Target: DUF3883 domain-containing protein from Sphingomonadaceae

Target sequence: MIEDVPVAGLPPREAGQQTARKAVQVLLAKDARYHCPTGIERKALLVGYAMRGMTLYGAAFDVLRLNHPIALTDAEAIARSIDAITVCEIKSTNRANIGPELKGYMFNITAAEHLTAQSVGARYRFVFVSTVTGEHCEMSLNEVFGRARGMYPAWHIRF

Starting minibinder sequence: NYYLEKLRELKKLAPDNEKLQEEIEDMIIQLEYIEKKGVPLSPKQEKQIEKHIKYFEIEVAAQ

Computed backbone of the complex, before any changes:
């Protein structure tokens, strides 16, 4: 079980993607610290993190939370100010009861997300967002593991 | 560069997997930059790169 509650009338994968896109928009509208980088900025982020010895996948994060403005098209500026950047993967829900406990939700963490969390460390965070209320909470990988009531492996089996 | 050669080979082996293509390309971009700057990889960076390459190898084999 790797997806949130489906949006009515859509297949589960498409409903999850639509909910995730809405979660980004809702978060950005509600909390000005978050910034969705452009394609050019994403490329510069990859390079800036590499300059600091970290691996970052564009597909493993959706937005940034910035402590102050940074010239995000300039990889050297990113590398100099890397401690002011939090790299965020959004996990979305269409339920209003997101709260800090996340009770009853099951979420998937991809291999790329796990590897990125290991590389970047505490400034890689999951942001859980309700598309209904705009409530959100952030968790590091360690905080997710500390709150988990169960973790179940996903098996990739091919013949 | 050994890692770049390997990443380029892996990218060719999974042409229809768009997500894997993007992930491999992101690592290629980072390593091409490091190579151009002439900065040697630390042992920690090499271990991280090798972990990611193993992940890519598993995904390619699962095609």
């Amino acid at each position: 079980m790797i997806e949130d509650v489906p949006v009515a009338g859509l297949p589960p994968r498409e409903a999850g993607q639509q909910t995730a896109r809405k979660a980004v928009q809702v978060l950005l509208a509600k909390d000005a610290r978050y910034h969705c980088p452009t394609g050019i900025e994403r490329k510069a982020l990859l390079v800036g993190y590499a300059m600091r010895g970290m691996t970052l996948y564009g597909a493993a994060f959706d937005v940034l939370r910035l402590n102050h403005p940074i010239a995000l098209t300039d990889a050297e500026a990113i590398a100099r100010s890397i401690d002011a950047i939090t790299v965020c993967e959004i996990k979305s829900t269409n339920r209003a009861n997101i709260g800090p406990e996340l009770k009853g939700y099951m979420f998937n963490i991809t291999a790329a997300e796990h590897l990125t969390a290991q590389s970047v460390g505490a400034r890689y965070r999951f942001v859980f967002v309700s598309t209904v209320t705009g409530e959100h909470c952030e968790m590091s990988l360690n905080e997710v593991f500390g709150r988990a009531r169960g973790m179940y492996p996903a098996w990739h089996i091919r013949f | 560069n050994y890692y770049l050669e390997k990443l380029r080979e892996l990218k060719k082996l999974a042409p229809d997997n768009e997500k894997l293509q993007e992930e491999i390309e992101d690592m290629i971009i980072q390593l091409e930059y490091i190579e151009k700057k002439g900065v040697p990889l630390s042992p920690k960076q090499e271990k991280q790169i090798e972990k990611h390459i193993k992940y890519f190898e598993i995904e390619v084999a699962a095609q």

None of these binders was made or assayed; all structures and effects on binding are computed predictions.

## Trial 1: I34V and F56S

Two binder side chains were shortened: I34 in helix 2, which lay against target A50, and F56 in helix 3, which rested on target Y57. Predicted affinity was lower than for the starting design, which remained the reference (the best design so far). The variant could not be placed reliably on the target. Loss of nonpolar contact was a plausible cause, although the effects of I34V and F56S could not be separated.

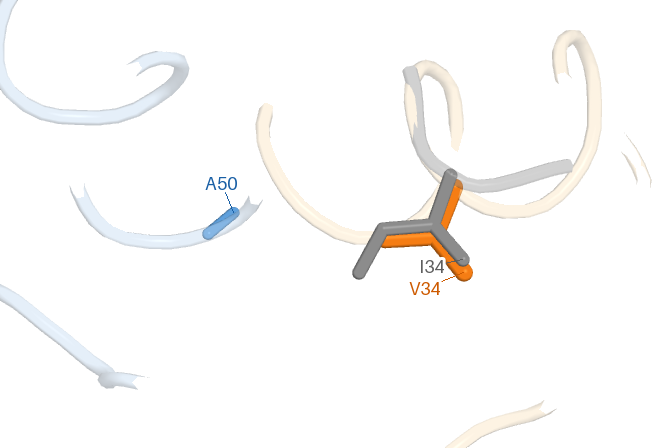
Binder change I34V beside target A50, with the old side chain in gray, the new one in orange and the target in blue. In every panel, a dashed line is a polar contact in that particular model; a bond that most other predictions lack is treated as absent in the text.

## Trial 2: Y55E and Q63M

Y55E replaced a helix 3 tyrosine that covered target A111 and L115, and Q63M altered the binder's last residue, which had no stable contact. The pair gave a predicted loss and was dropped. No dependable model of the complex emerged. Glutamate would probably suit the nonpolar A111 and L115 poorly, but a contribution from Q63M could not be excluded.

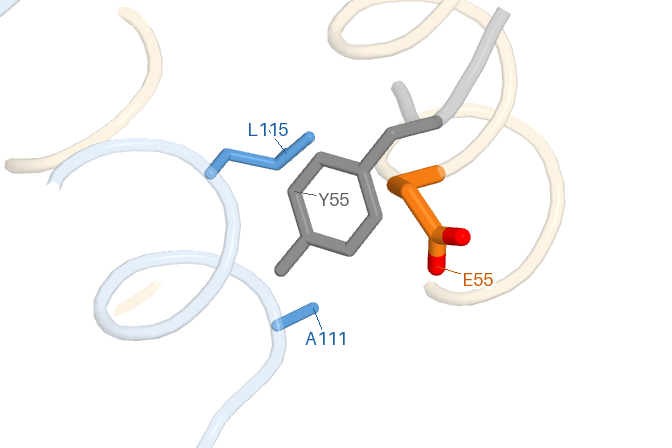
Binder change Y55E with target A111 and L115.

## Trial 3: D26I and E59V

Two acidic binder residues became nonpolar. D26 in helix 2 had contacted target L46 and hydrogen-bonded to the backbone of target G58, whereas E59 in helix 3 had only grazed target H156. Predicted affinity decreased sharply, and the reference was kept. The binder's position on the target became uncertain. Isoleucine cannot form a side-chain hydrogen bond to G58, which may have mattered, though D26I was not tried alone.

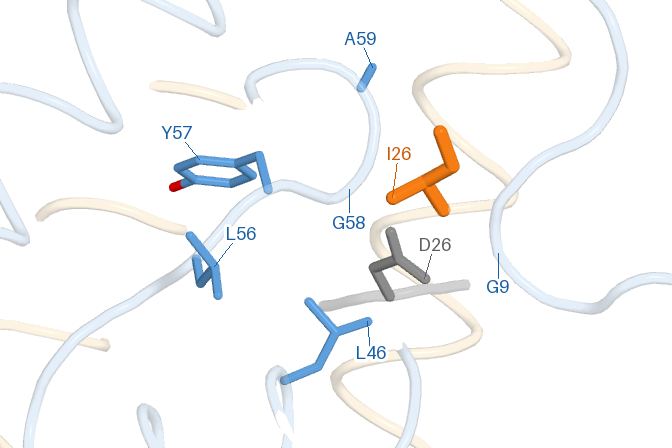
Binder change D26I among target L46, L56, Y57, G58 and A59.

## Trial 4: K44R

Arginine replaced binder K44, a helix 3 residue with no persistent target contact. Predicted affinity was essentially unchanged, so lysine was retained. R44 brushed target G53, Q118 and S119. The change preserved the positive charge, and these glancing contacts were apparently too weak to matter.

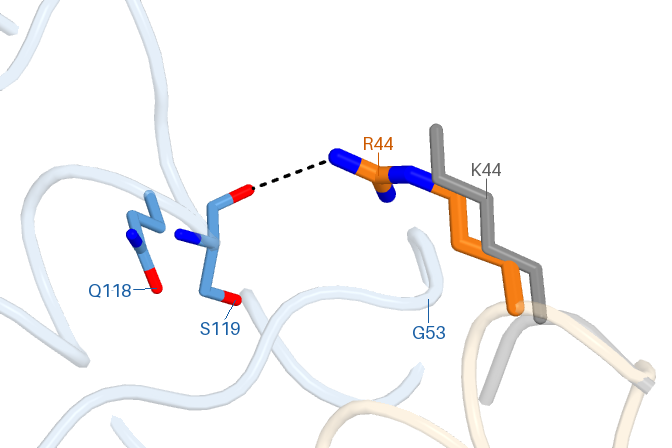
Binder change K44R near target G53, Q118 and S119.

## Trial 5: Q45F

Binder Q45 in helix 3, which sat against target loop residue G53, was changed to phenylalanine. The result was a large predicted gain, and this design became the reference.

F45 kept the contact with G53 and extended across target A50, M54 and T55. In helix 2, binder M27 met target T55, binder I29 moved from target K43 to L46, and binder Q30 gained a hydrogen bond to the L46 backbone. The broad, flat ring probably buried the junction of target helix and loop better than glutamine had, helped by the absence of a side chain on G53.

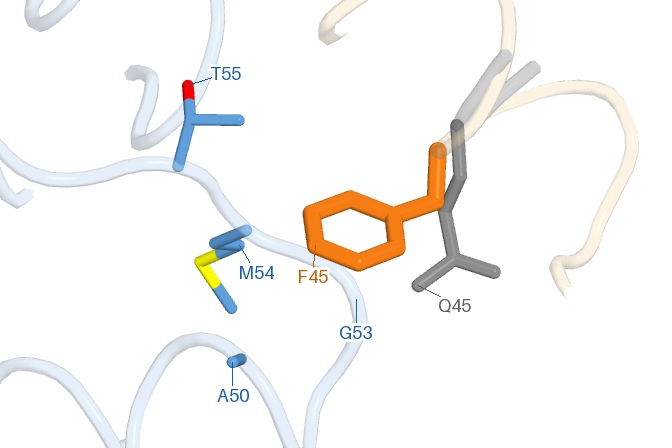
Binder change Q45F with target A50, G53, M54 and T55.

## Trial 6: K19Y and H52Y

Tyrosine was introduced at two binder positions. K19 in helix 2 had no lasting contact, while H52 in helix 3 touched target T55, Y57 and L115 and hydrogen-bonded to T55 and Y57. The variant scored far below the reference and was discarded. Its bound arrangement could not be predicted with confidence. Tyrosine may have been too large for the space around position 52, although K19Y could also have contributed.

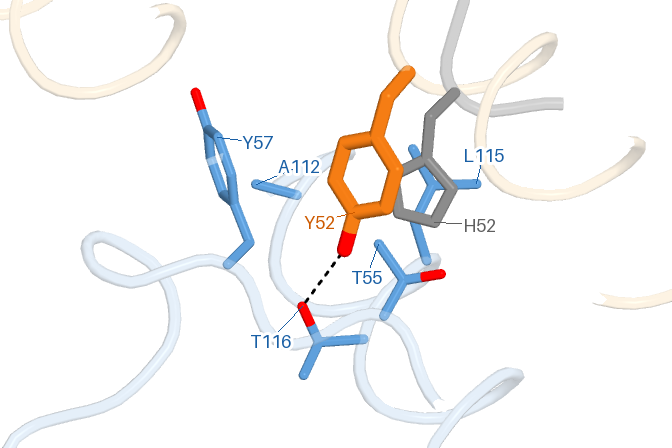
Binder change H52Y among target T55, Y57, A112, L115 and T116.

## Trial 7: F45E

Glutamate replaced the binder's F45 ring, which spanned target A50, G53, M54 and T55. Predicted affinity was much lower, and F45 stayed. E45 made only marginal contact with G53, and the helix 2 contacts that had appeared with Q45F were lost. A carboxylate is costly to remove from water, and this uncharged patch seemed to offer little in return.

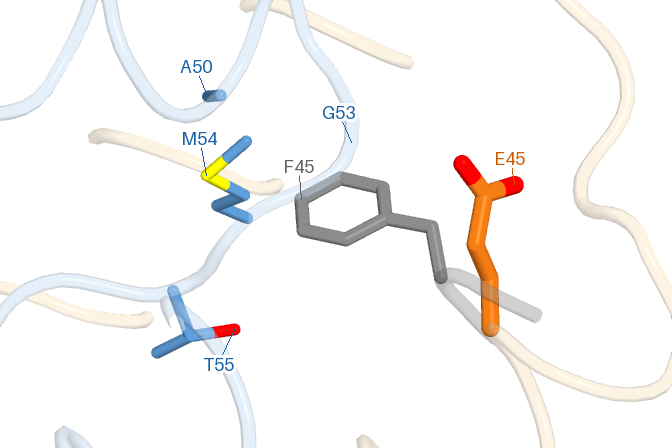
Binder change F45E with target A50, G53, M54 and T55.

## Trial 8: Q30M

Binder Q30 in helix 2 was changed to methionine. The glutamine had lain against target L46, A50 and T55 and hydrogen-bonded to the target backbone at L46, M54 and L56. A large predicted loss followed, leaving the reference in place.

M30 still touched L46, A50 and T55 but formed none of the hydrogen bonds, and binder I29 lost contact with target L46. Because methionine is similar in size, the loss most likely reflected removal of the amide, which can both donate and accept bonds to exposed backbone.

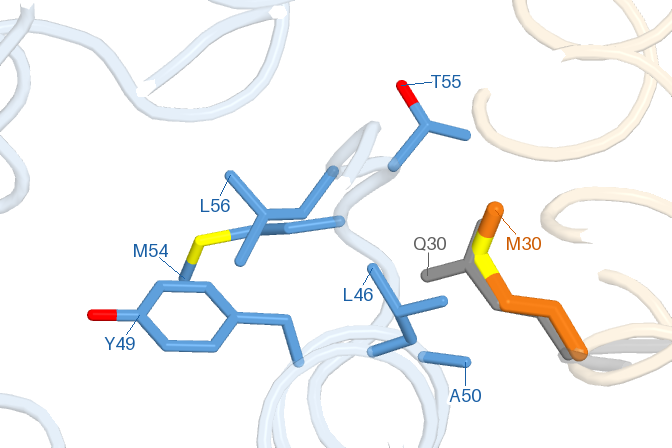
Binder change Q30M among target L46, A50, M54, T55 and L56.

## Trial 9: M27Y

M27Y placed an aromatic ring in binder helix 2, where methionine had contacted target T55. Predicted affinity decreased steeply, and the change was not kept. Y27 reached target T55 and Y57, and binder K51 met target L115. However, binder I29 left target L46, and binder Q30 lost its bonds to the target backbone at L46 and M54. The bulky ring may have disturbed the seating of helix 2.

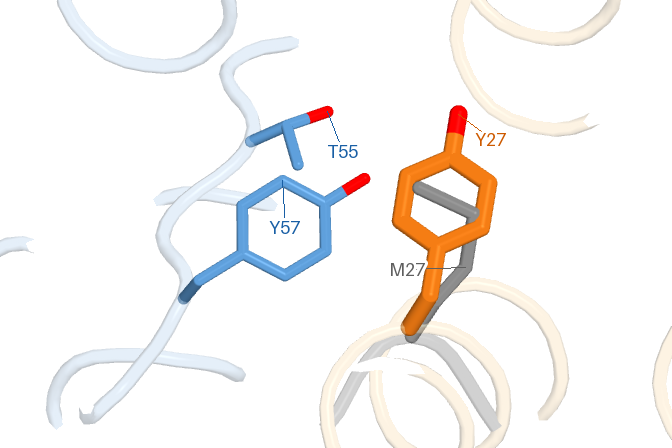
Binder change M27Y beside target T55 and Y57.

## Trial 10: F45L and Q48N

Both changes fell in binder helix 3. F45 had covered target A50, G53, M54 and T55, and Q48 had hydrogen-bonded to the T55 backbone and to target S119, against which it also rested. This design scored below the reference and was set aside.

L45 contacted only G53, and N48 kept only the bond to S119. Binder M27 gained contact with target Y57, but binder I29 lost target L46, and binder Q30 lost its backbone bonds to L46 and M54. Leucine's smaller footprint offered a likely explanation, though the trial did not isolate it.

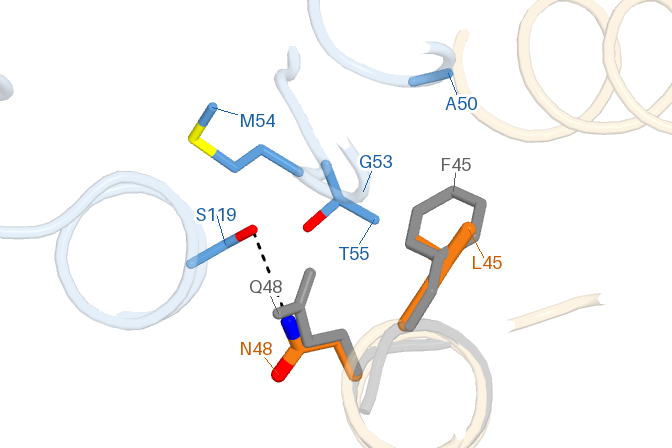
Binder changes F45L and Q48N with target A50, G53, M54, T55 and S119.

## Trial 11: I34F and H52S

I34F enlarged the binder residue facing target A50. H52S shortened the one that touched target T55, Y57 and L115 and hydrogen-bonded to T55 and Y57. Predicted affinity increased, and both changes entered the reference.

F34 remained on A50, S52 retained only the bond to Y57, and binder E59 gained a hydrogen bond to target H156. Serine may have supplied a polar contact with less crowding, or phenylalanine may have covered A50 more fully. Neither change could be credited separately.

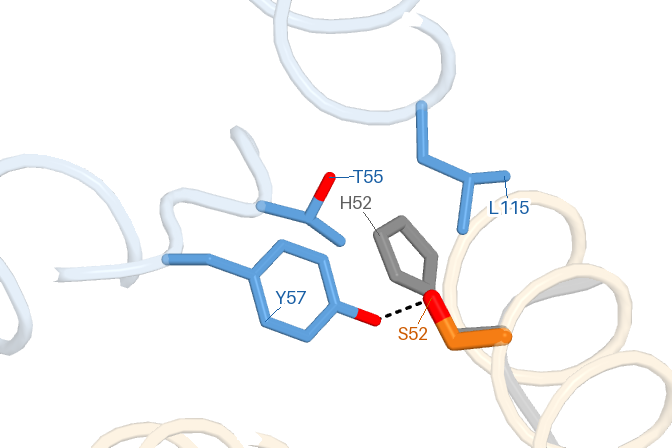
Binder change H52S with target T55, Y57 and L115.

## Trial 12: Q30Y

Tyrosine replaced binder Q30, which in this reference contacted target L46, A50 and T55 and bonded to the target backbone at L46 and M54. The predicted loss was large, and glutamine was retained. Modelling gave no reliable complex. Taken with Q30M, the result suggested that this site needed a slim amide, whose hydrogen bonding neither a nonpolar chain nor a bulky phenol could reproduce.

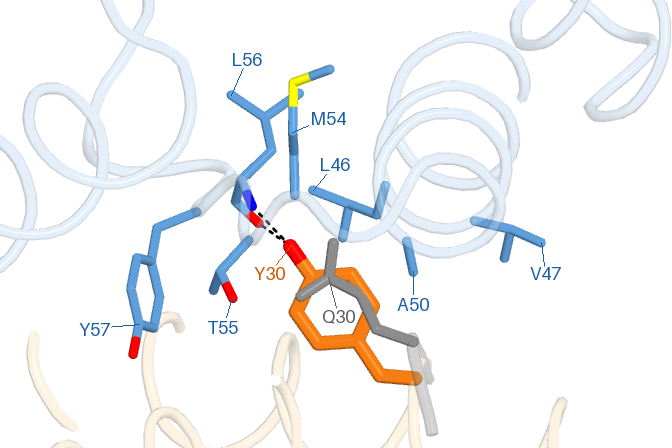
Binder change Q30Y among target L46, A50, M54, T55 and L56.

## Trial 13: M27I

Binder M27, still resting on target T55, was changed to isoleucine. The variant scored above the reference and replaced it. I27 contacted both T55 and target Y57. Binder Q48 settled against T55 but lost its bond to target S119, and binder Q30 lost its bonds to the target backbone at L46 and M54.

Y27 had reached the same target residues and cost Q30 the same bonds, so those contacts did not explain the opposite outcomes. A compact, branched side chain possibly fitted where a long aromatic one did not.

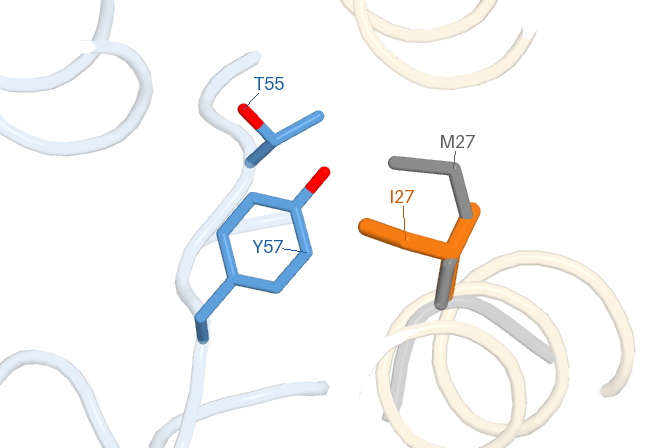
Binder change M27I beside target T55 and Y57.

## Trial 14: Q48N and I49V

Adjacent residues in binder helix 3 were each shortened by one carbon. Q48 had lain against target T55 and S119, and I49 had only skimmed T55. Predicted affinity was higher, and the pair was carried forward.

N48 kept the glutamine's contacts and added hydrogen bonds to S119 and the backbone of target G53, while V49 remained peripheral. Binder K44 now touched G53, and the backbone of binder F45 bonded to that of G53. The shorter side chains may have let helix 3 approach the target loop more closely. Q48N had also accompanied a predicted loss alongside F45L, so its individual effect remained unresolved.

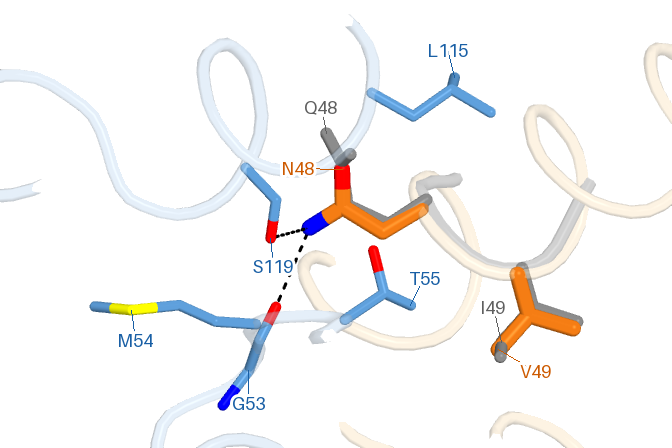
Binder changes Q48N and I49V with target G53, M54, T55, L115 and S119.

## Trial 15: K44R

K44R was tried again, with the binder's lysine now in contact with target G53. The design scored about level with the reference, which was kept. R44 lay along G53 and target M54 and hydrogen-bonded to the backbone of target S119. The cost of ordering and desolvating a long, charged side chain may have offset these additions.

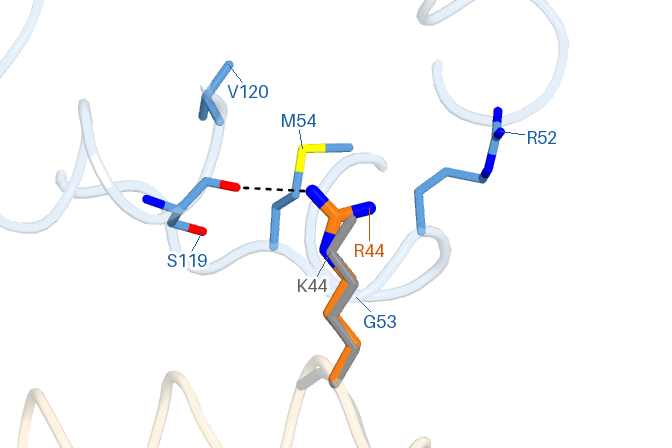
Binder change K44R near target R52, G53, M54, S119 and V120.

## Trial 16: E25Q and D26S

Two negative charges were removed from binder helix 2. E25 had no regular target partner, whereas D26 touched target L46 and Y57 and bonded to the backbone of target G58. Predicted affinity hardly moved, and neither change was adopted.

Q25 stayed out of the interface, and S26 lost L46 but kept Y57 and the G58 bond. Binder Q30 regained target T55 and its bonds to the target backbone at L46 and M54, while binder F45 lost its backbone bond to target G53. Set beside the D26I variant, this hinted that hydrogen bonding mattered more than charge at position 26, although both trials included a second change.

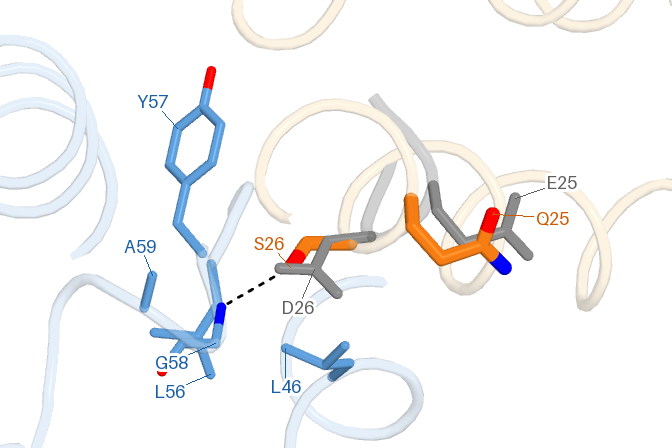
Binder changes D26S and E25Q with target L46, L56, Y57, G58 and A59.

## Trial 17: K51Y

Tyrosine replaced binder K51, a helix 3 residue in faint contact with target L115 and Q118. Predicted affinity was far lower, and the reference stood. Y51 only grazed L115, and the contacts did not account for a loss of this size.

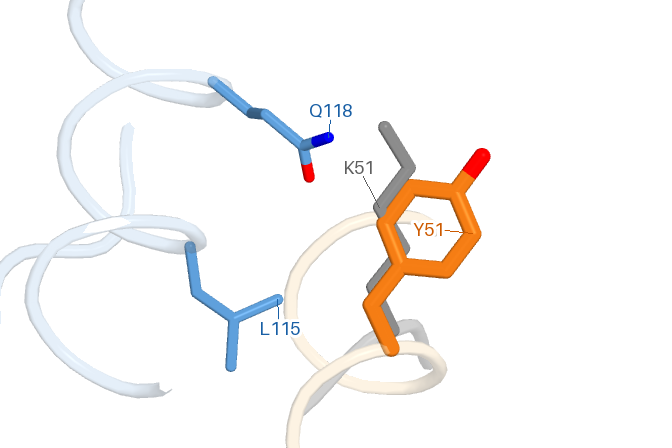
Binder change K51Y near target L115 and Q118.

## Final design and target preferences

The best design was the reference established in trial 14, which carried M27I, I34F, Q45F, Q48N, I49V and H52S. Its predicted affinity was much higher than that of the starting design, and its interface was modelled with confidence.

Final sequence: NYYLEKLRELKKLAPDNEKLQEEIEDIIIQLEYFEKKGVPLSPKFEKNVEKSIKYFEIEVAAQ

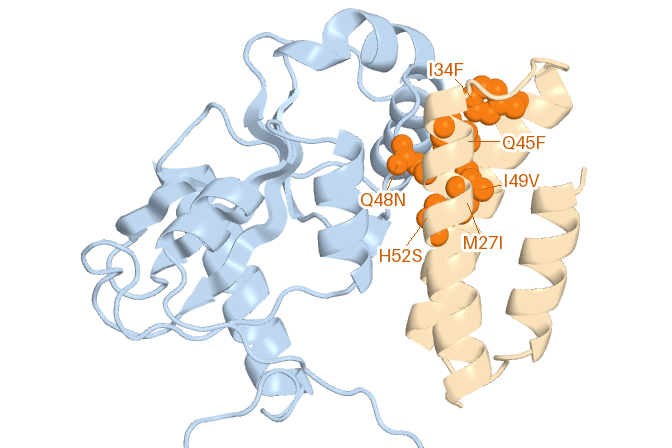
The final complex, with the target in pale blue, the binder in pale orange and side chains that differ from the start as orange spheres.

The predictions favored a binder that covered the target's G53–Y57 loop and neighboring helices with nonpolar side chains while offering compact polar groups to the exposed backbone. Single changes gave the clearest evidence, supporting phenylalanine at binder position 45 over target A50 and G53–T55, and isoleucine at binder position 27 against target T55 and Y57. They also supported glutamine at binder position 30, which bonded to the backbone of target L56 in the final model.

Paired changes pointed, less certainly, to small hydrogen-bonding residues elsewhere in the binder: aspartate or serine at 26 for target G58, asparagine at 48 for target G53 and S119, and serine at 52 for target Y57. Binder aromatics completed the modelled interface, with Y33 on target V47 and M51, F34 on target A50, Y55 on target A111 and L115, and F56 on target Y57, although none was varied alone.

In the binder, the predictions disfavored glutamate at 45, replacement of the amide at 30, and tyrosine at 27 or 51. Variants containing D26I, F45L, H52Y, Y55E or I34V with F56S also gave predicted losses, always as pairs of changes. Extra contacts alone, as with R44, were not enough to raise predicted affinity, which appeared to depend on matching each side chain's size and polarity to its patch of the target.